# Tuning a nanobody against a Flavobacterium RelE/ParE toxin

The chemical problem at this site was a mixed surface. Aliphatic and aromatic side chains lay among acidic and polar ones, mostly on helices, so a binder had to cover greasy patches without stranding the neighboring charges. The target was a type II toxin-antitoxin system RelE/ParE family toxin from Flavobacterium, possibly a single domain of it.

Target sequence: MKRKHKFVITATATTDILEAFEYYEFAQSGLGIAFLQSLNLSYQSIDGSPEVYRKVFKNYRQAKLKRYPYVIVYYVKFNEIIVTRVFNTYQNPI

Starting nanobody (VHH): EVQLQASGGGLVQAGGSLRLSCAASGSILRILRLAWYRQSPGKERELVAKSLRHGTKQADSVKGRFTISNDAAKNTVDLQMNSLKPEDTAVYYCNAVPFTIKGRELDFDNVWGQGTQVTVSS

Here is the predicted structure of the unmutated complex.
Amino acid sequence: MKRKHKFVITATATTDILEAFEYYEFAQSGLGIAFLQSLNLSYQSIDGSPEVYRKVFKNYRQAKLKRYPYVIVYYVKFNEIIVTRVFNTYQNPI
Amino acid sequence: EVQLQASGGGLVQAGGSLRLSCAASGSILRILRLAWYRQSPGKERELVAKSLRHGTKQADSVKGRFTISNDAAKNTVDLQMNSLKPEDTAVYYCNAVPFTIKGRELDFDNVWGQGTQVTVSS
Repeated sequence: MKRKHKFVITATATTDILEAFEYYEFAQSGLGIAFLQSLNLSYQSIDGSPEVYRKVFKNYRQAKLKRYPYVIVYYVKFNEIIVTRVFNTYQNPI
Repeated sequence: EVQLQASGGGLVQAGGSLRLSCAASGSILRILRLAWYRQSPGKERELVAKSLRHGTKQADSVKGRFTISNDAAKNTVDLQMNSLKPEDTAVYYCNAVPFTIKGRELDFDNVWGQGTQVTVSS
């Protein structure tokens, strides 16, 4: 019923996600998985209402990750959500 | 779908060596972690060693005796087991955390291979 978007994760965003996963998972087994679960919840929120999140530059938007100090940077193109970065907000202010 | 194929178990005398191998196949953007676990009778499955992009880590109980290595081009992970002890007797399982996109979600559910029995006799 509700329209759903296809998520596209760029190479740069994939690297961002891997670095965050490795940081948490190396500290303790399972923490990397918890980070990815939180990322999925944020993707579901973005998919539900992609236009409600604040624009940061041109058509790029940011959404804060739940329970983690990261933001997802994305833009919308037709029926796709293009995730371009996943940044730590304390180390990489946008 | 990601699949794991494990091999290399068997019977060996204490002090001996075995090499376990695990191959991952399927549609994968990336493998985030490869690992070996073991389960002895009456115990819970425990981590033996893991391999991440930036390093490896081993359980204290196998330090200096077991070495995990991987071949990223072939998506394989091996466990070299030296100086085996009867306490190492267990079913050994390989495990992967893939990174894929399935529909509208990230898919990183753990994938488990079939176990391979390692038996170390006195």

Numbering runs sequentially along each chain, with no antibody scheme. All structures and binding changes here were computed, and none was measured. Each mutant was built on and compared with the working design, meaning the best one up to that point.

## R104→K

Let's talk about R104→K in CDR3. It didn't appreciably change predicted binding. The model could not place the starting nanobody reliably on the toxin, and trading one positive side chain for another left it equally undecided. The mutation was not kept.

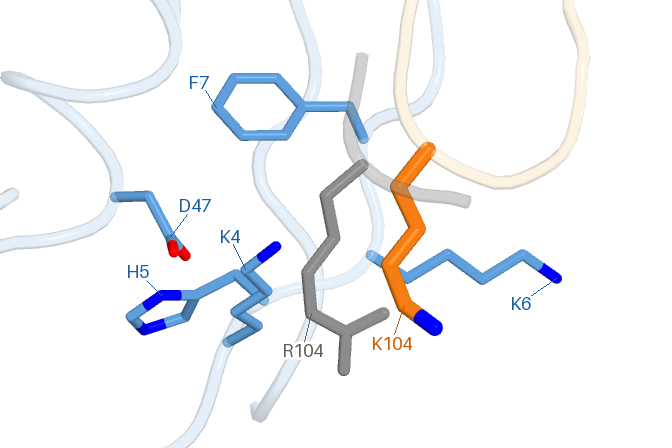
R104→K near target K4, H5, F7 and D47, with the old side chain in gray, the new one in orange and target residues in blue. In every panel, a dashed line is a polar contact in that particular model; the discussion ignores those that don't recur across predictions.

## K57→F + R104→Q

The K57→F + R104→Q mutations left computed affinity about where it was. They replaced positive charges with an aromatic ring in CDR2 and a neutral amide in CDR3. The docking stayed too uncertain to read contacts from, and neither was retained.

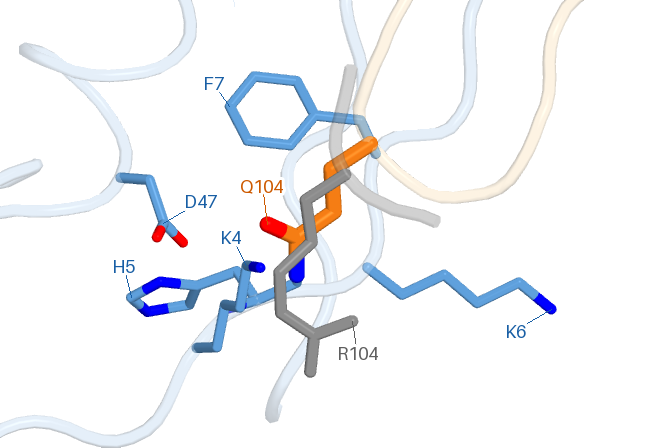
The R104→Q mutation, shown with target K4, H5, K6, F7 and D47.

## E105→D

What E105→D did to predicted binding was leave it essentially as it was. Shortening this CDR3 acid by a methylene preserved its charge and produced no dependable binding mode. The starting sequence remained the working design.

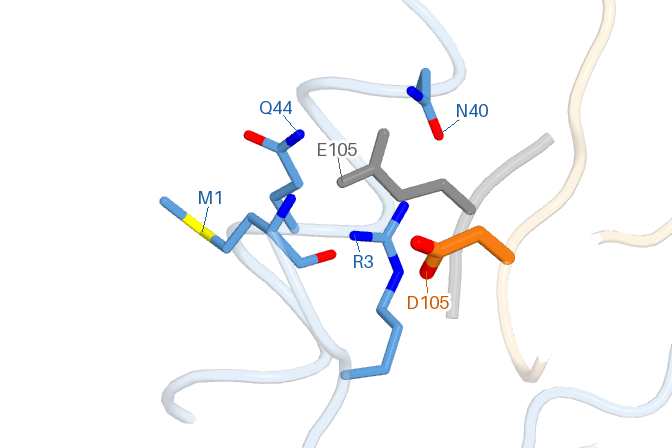
E105→D with target M1, R3, N40 and Q44.

## G55→R

Consider G55→R in CDR2. Relative to the working design, modelled affinity was raised. A credible complex emerged, with the new arginine lying against target F26 and a backbone hydrogen bond linking it to target E22.

Glycine had no side chain to offer, whereas arginine's long stem and flat tip can cover an aromatic ring. That plausibly helped settle the loop on this helix. The mutation was carried forward.

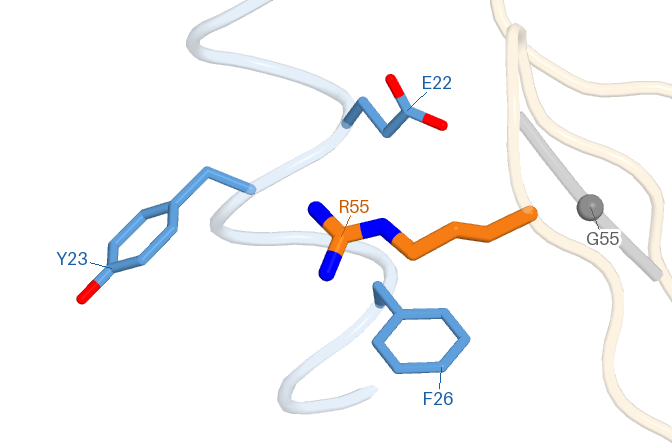
G55→R with target E22, Y23 and F26.

## R53→S + R104→Y

The R53→S + R104→Y mutant was classed as strongly affinity-reducing by the prediction. In the working design, CDR2's R53 had rested on target L18, while CDR3's R104 had touched target K4 and formed a salt bridge with target D47.

With both arginines gone, the model no longer found a reliable orientation. The loss could not be assigned to either mutation alone, and both were discarded.

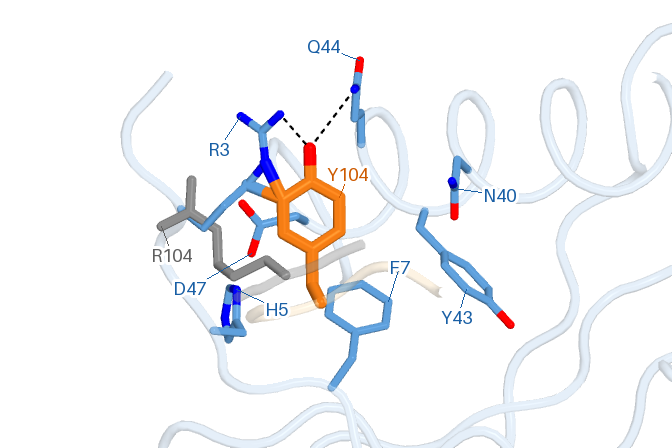
R104→Y with target R3, H5, F7, N40, Y43, Q44 and D47.

## F99→P

Per the model, binding after F99→P moved sharply downward. This CDR3 phenylalanine had lain against target T14 and I17, and the proline mutant had no trustworthy docking. Proline has little reach, lacks a backbone NH and restricts the chain, so it may have distorted the loop as well as giving up contact. F99 stayed for the next mutant.

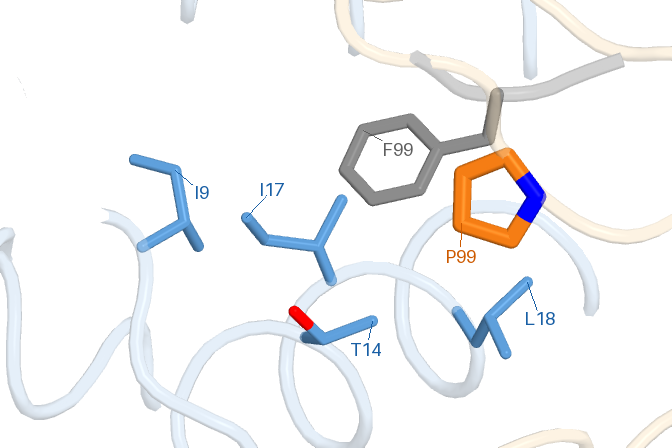
F99→P with target I9, T14, I17 and L18.

## K50→T + R104→S

Let's talk about K50→T + R104→S. The pair helped predicted binding. In CDR2, K50 had hydrogen-bonded to target S29 and the backbone of target E25, whereas threonine made no persistent contact. In CDR3, S104 gave up arginine's contact with target K4 and salt bridge to D47, settling against target R3 and F7. Binder K57 also gained a hydrogen bond to the target's F26 backbone.

Smaller, neutral side chains may have let the loops seat better, though neither mutation could be credited alone. Both joined the working design.

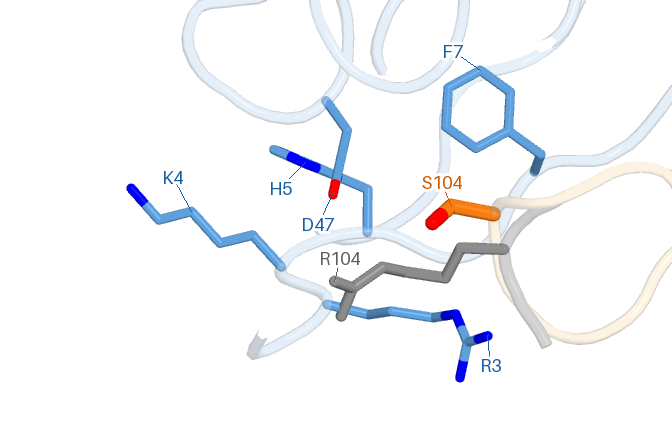
R104→S with target R3, K4, H5, F7 and D47.

## K102→G

The K102→G mutation compromised computed affinity. This CDR3 lysine had only grazed target R3, and glycine just brushed target F7, while binder F99 picked up target L18. Those contacts did not explain the drop. Glycine's extra backbone freedom might have made the loop costlier to order. Lysine was retained.

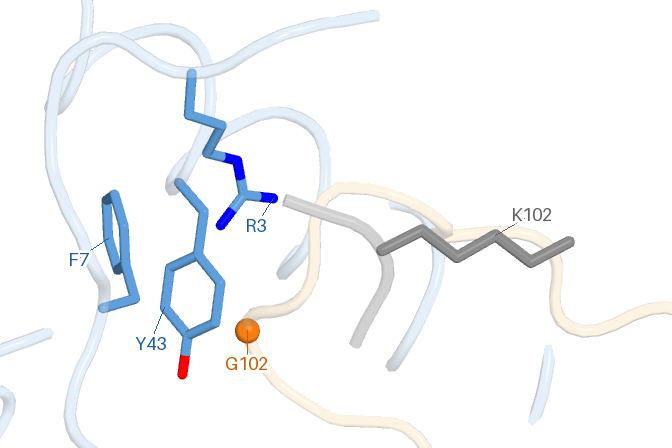
K102→G with target R3, F7 and Y43, the old binder overlaid on the new pose.

## R53→Y

What R53→Y did to modelled binding was weaken it. The CDR2 arginine had combined a nonpolar contact on target L18, a salt bridge to target E19 and a backbone hydrogen bond with target E22. Tyrosine instead leaned on target T15, and the nanobody shifted.

Binder R33 switched its salt bridge from target E25 to E22, binder Y37 hydrogen-bonded to E25, and binder L32 lost target F21. Arginine's charged tip on a greasy stem seemed the better match here, consistent with the earlier double mutant containing serine. R53 was kept.

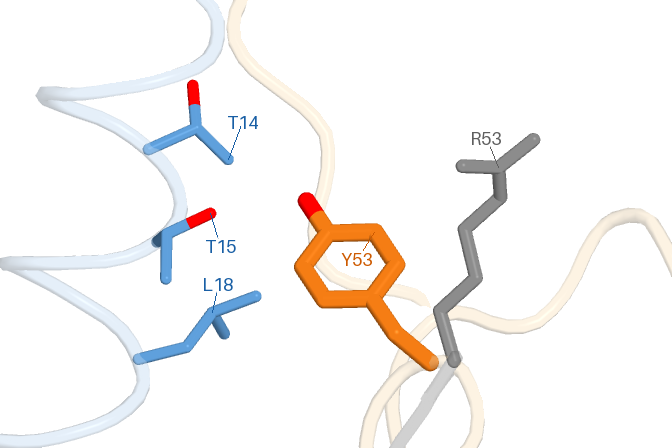
R53→Y with target T14, T15 and L18, the old binder overlaid on the new pose.

## N110→G

Consider N110→G in CDR3. Predicted affinity was neither clearly raised nor lowered. Neither residue made lasting contact with the toxin, so removing the amide apparently cost the interface nothing. The working design was unchanged.

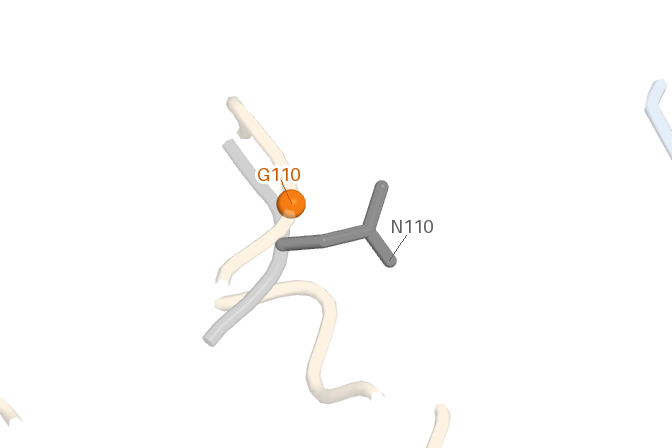
N110→G, with no target residue near enough to draw.

## K57→I

The model classed K57→I as roughly affinity-neutral. The CDR2 lysine had both touched target F26 and hydrogen-bonded to its backbone, and isoleucine kept only the nonpolar contact. Either the hydrogen bond was worth little or the greasier side chain compensated. With no gain, K57 stayed.

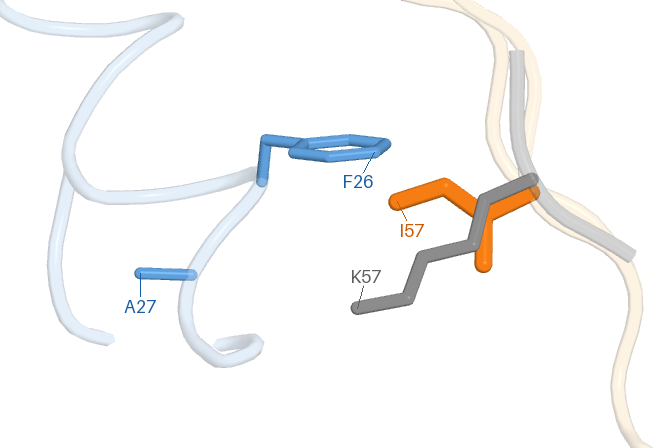
K57→I with target F26 and A27.

## I31→M

Per the model, binding after I31→M moved neither up nor down to any real extent. Both the branched isoleucine and the more flexible methionine at this CDR1 position lacked a stable contact with the target, which probably explained the indifference. The mutation was not adopted.

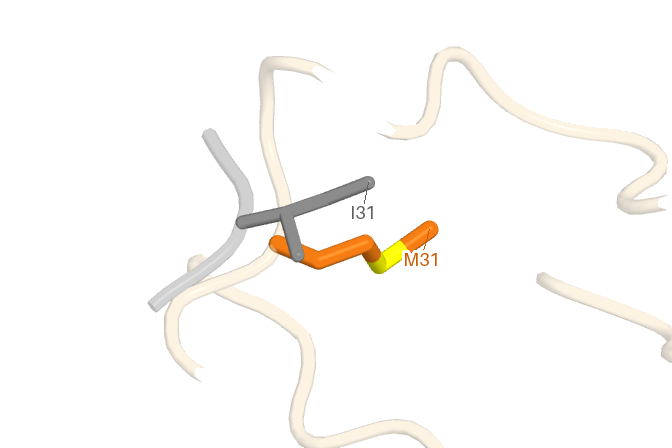
I31→M, with no target residue within drawing range.

## R33→A

Let's talk about R33→A in CDR1. It made little difference to predicted binding. Arginine had lain against target F21 and E25 and formed a salt bridge with the latter. Alanine kept only F21, while binder R30 gained a contact with target T14.

The salt bridge thus looked dispensable, perhaps because pairing charges barely repaid the cost of taking them out of water. R33 remained, as alanine offered no advantage.

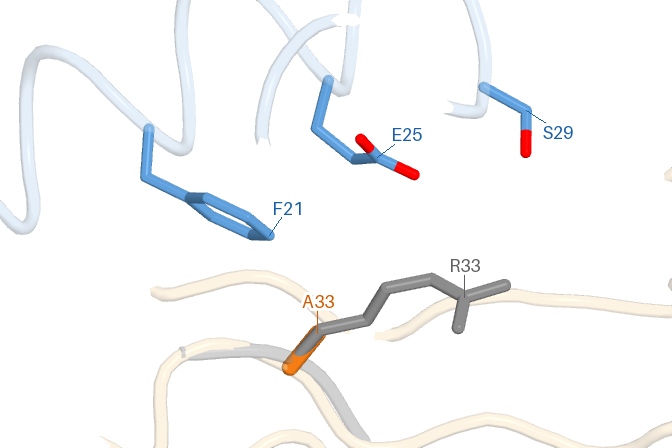
R33→A with target F21, E25 and S29.

## L106→E

The L106→E mutation severely compromised modelled affinity. This CDR3 leucine had nestled against target L39, N40 and Y43, with a backbone hydrogen bond to N40. With glutamate, the complex could no longer be placed with confidence. Pressing a carboxylate into a largely nonpolar patch was the likely cost, and the mutant was dropped.

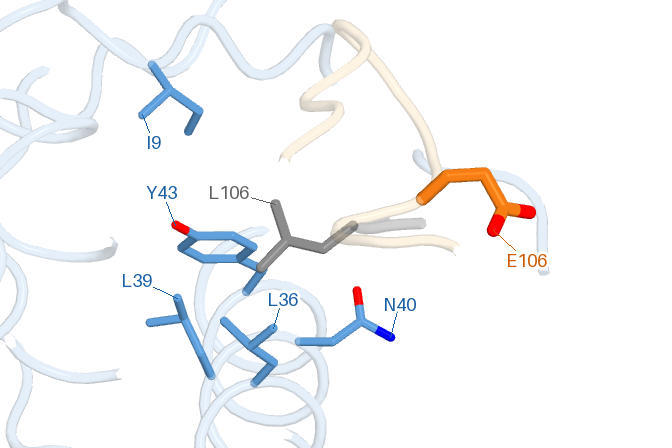
L106→E with target I9, L36, L39, N40 and Y43.

## F99→L

What F99→L did to computed binding was strengthen it. Leucine only skimmed target T14 and I17, where phenylalanine had made fuller contact, so added contact at this spot was not the explanation.

A smaller hydrophobe may have let CDR3 sit more comfortably without the backbone constraints of proline. L99 entered the working design.

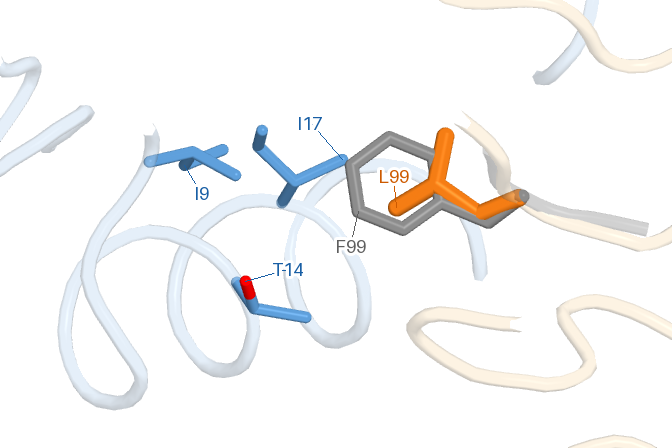
F99→L with target I9, T14 and I17.

## K102→G on the L99 background

Consider K102→G again, now alongside L99. Predicted affinity was greatly lowered. Neither lysine nor glycine held a consistent contact with the target, but binder I101 and L106 both lost target F7, while L106 gained target Y43.

The effect therefore looked indirect. As before, glycine may have loosened CDR3, this time disturbing the hydrophobic residues on either side. K102 was again retained.

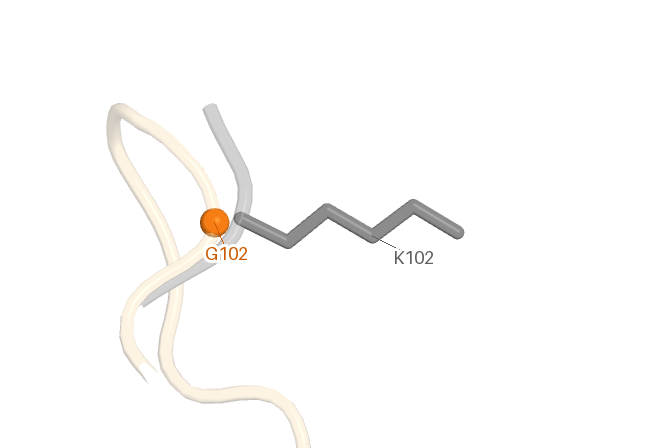
K102→G on the L99 background, with no target residue close enough to show.

## S104→T

The prediction put S104→T in the roughly affinity-neutral class. In the working design, this CDR3 serine made only glancing contacts with target K4, H5, F7, Y43 and D47. Threonine sat against K4 and had a backbone hydrogen bond with target Q44. The extra methyl group apparently fitted, but the new contacts brought no clear benefit, so serine stayed.

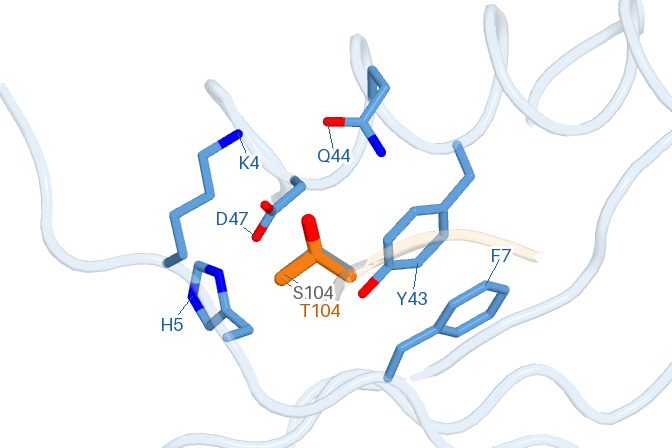
S104→T with target K4, H5, F7, Y43, Q44 and D47.

## L106→Y

Per the model, binding after L106→Y moved steeply downward. Leucine had contacted target F7 and L39, with a backbone hydrogen bond to target N40. Tyrosine hardly reached N40, and the whole binder moved: its R33 lost target F21, and its L52 lost target E22 and F26.

Together with the glutamate result, this suggested a patch that needed a side chain both nonpolar and compact. Leucine was kept.

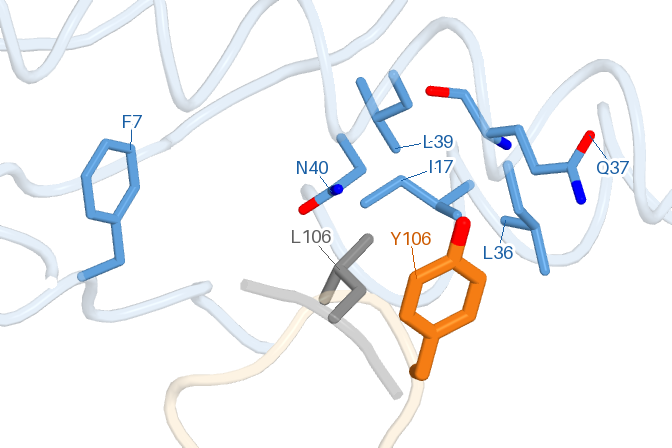
L106→Y with target F7, I17, L36, Q37, L39 and N40.

## The resulting design

The best design overall carried K50→T + G55→R + F99→L + R104→S. Its predicted binding was far better than that of the starting nanobody, although the modelled interface was only moderately certain.

Final sequence: EVQLQASGGGLVQAGGSLRLSCAASGSILRILRLAWYRQSPGKERELVATSLRHRTKQADSVKGRFTISNDAAKNTVDLQMNSLKPEDTAVYYCNAVPLTIKGSELDFDNVWGQGTQVTVSS

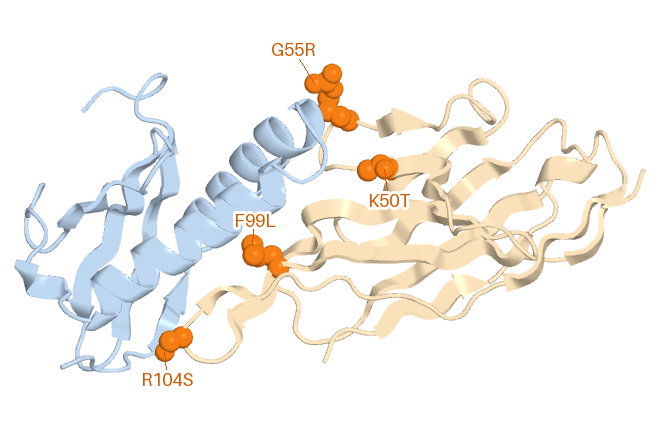
The whole final complex, with the target in pale blue, the binder in pale orange and the side chains that differ from the start as orange spheres.

## What this target wants from a binder

The predictions favored coverage of two areas. On the target helix bearing L18 through F26, they favored side chains combining nonpolar surface with polar groups. Binder R53 spanned target L18, E19 and E22, and R55, which outperformed glycine, lay on E22 and F26. Binder H54 hydrogen-bonded to E22, while R30, L32, R33, L52 and K57 filled out that face. Of these, R30, L32, L52 and H54 were never mutated, and the charges at 33 and 57 appeared optional.

The other area favored hydrophobic CDR3 residues. Binder L106 sat on target F7 and L39, with a backbone hydrogen bond to N40. The untested I101 covered target F7 and I9, and F108, also untested, covered target I33, L36 and Q37. Leucine was the preferred residue tried at both 99 and 106. Serine or threonine suited 104, with serine introduced together with T50.

The predictions disfavored an acid or a bulky aromatic at 106, proline at 99, tyrosine in place of R53, and glycine at 102, even though that position scarcely met the target.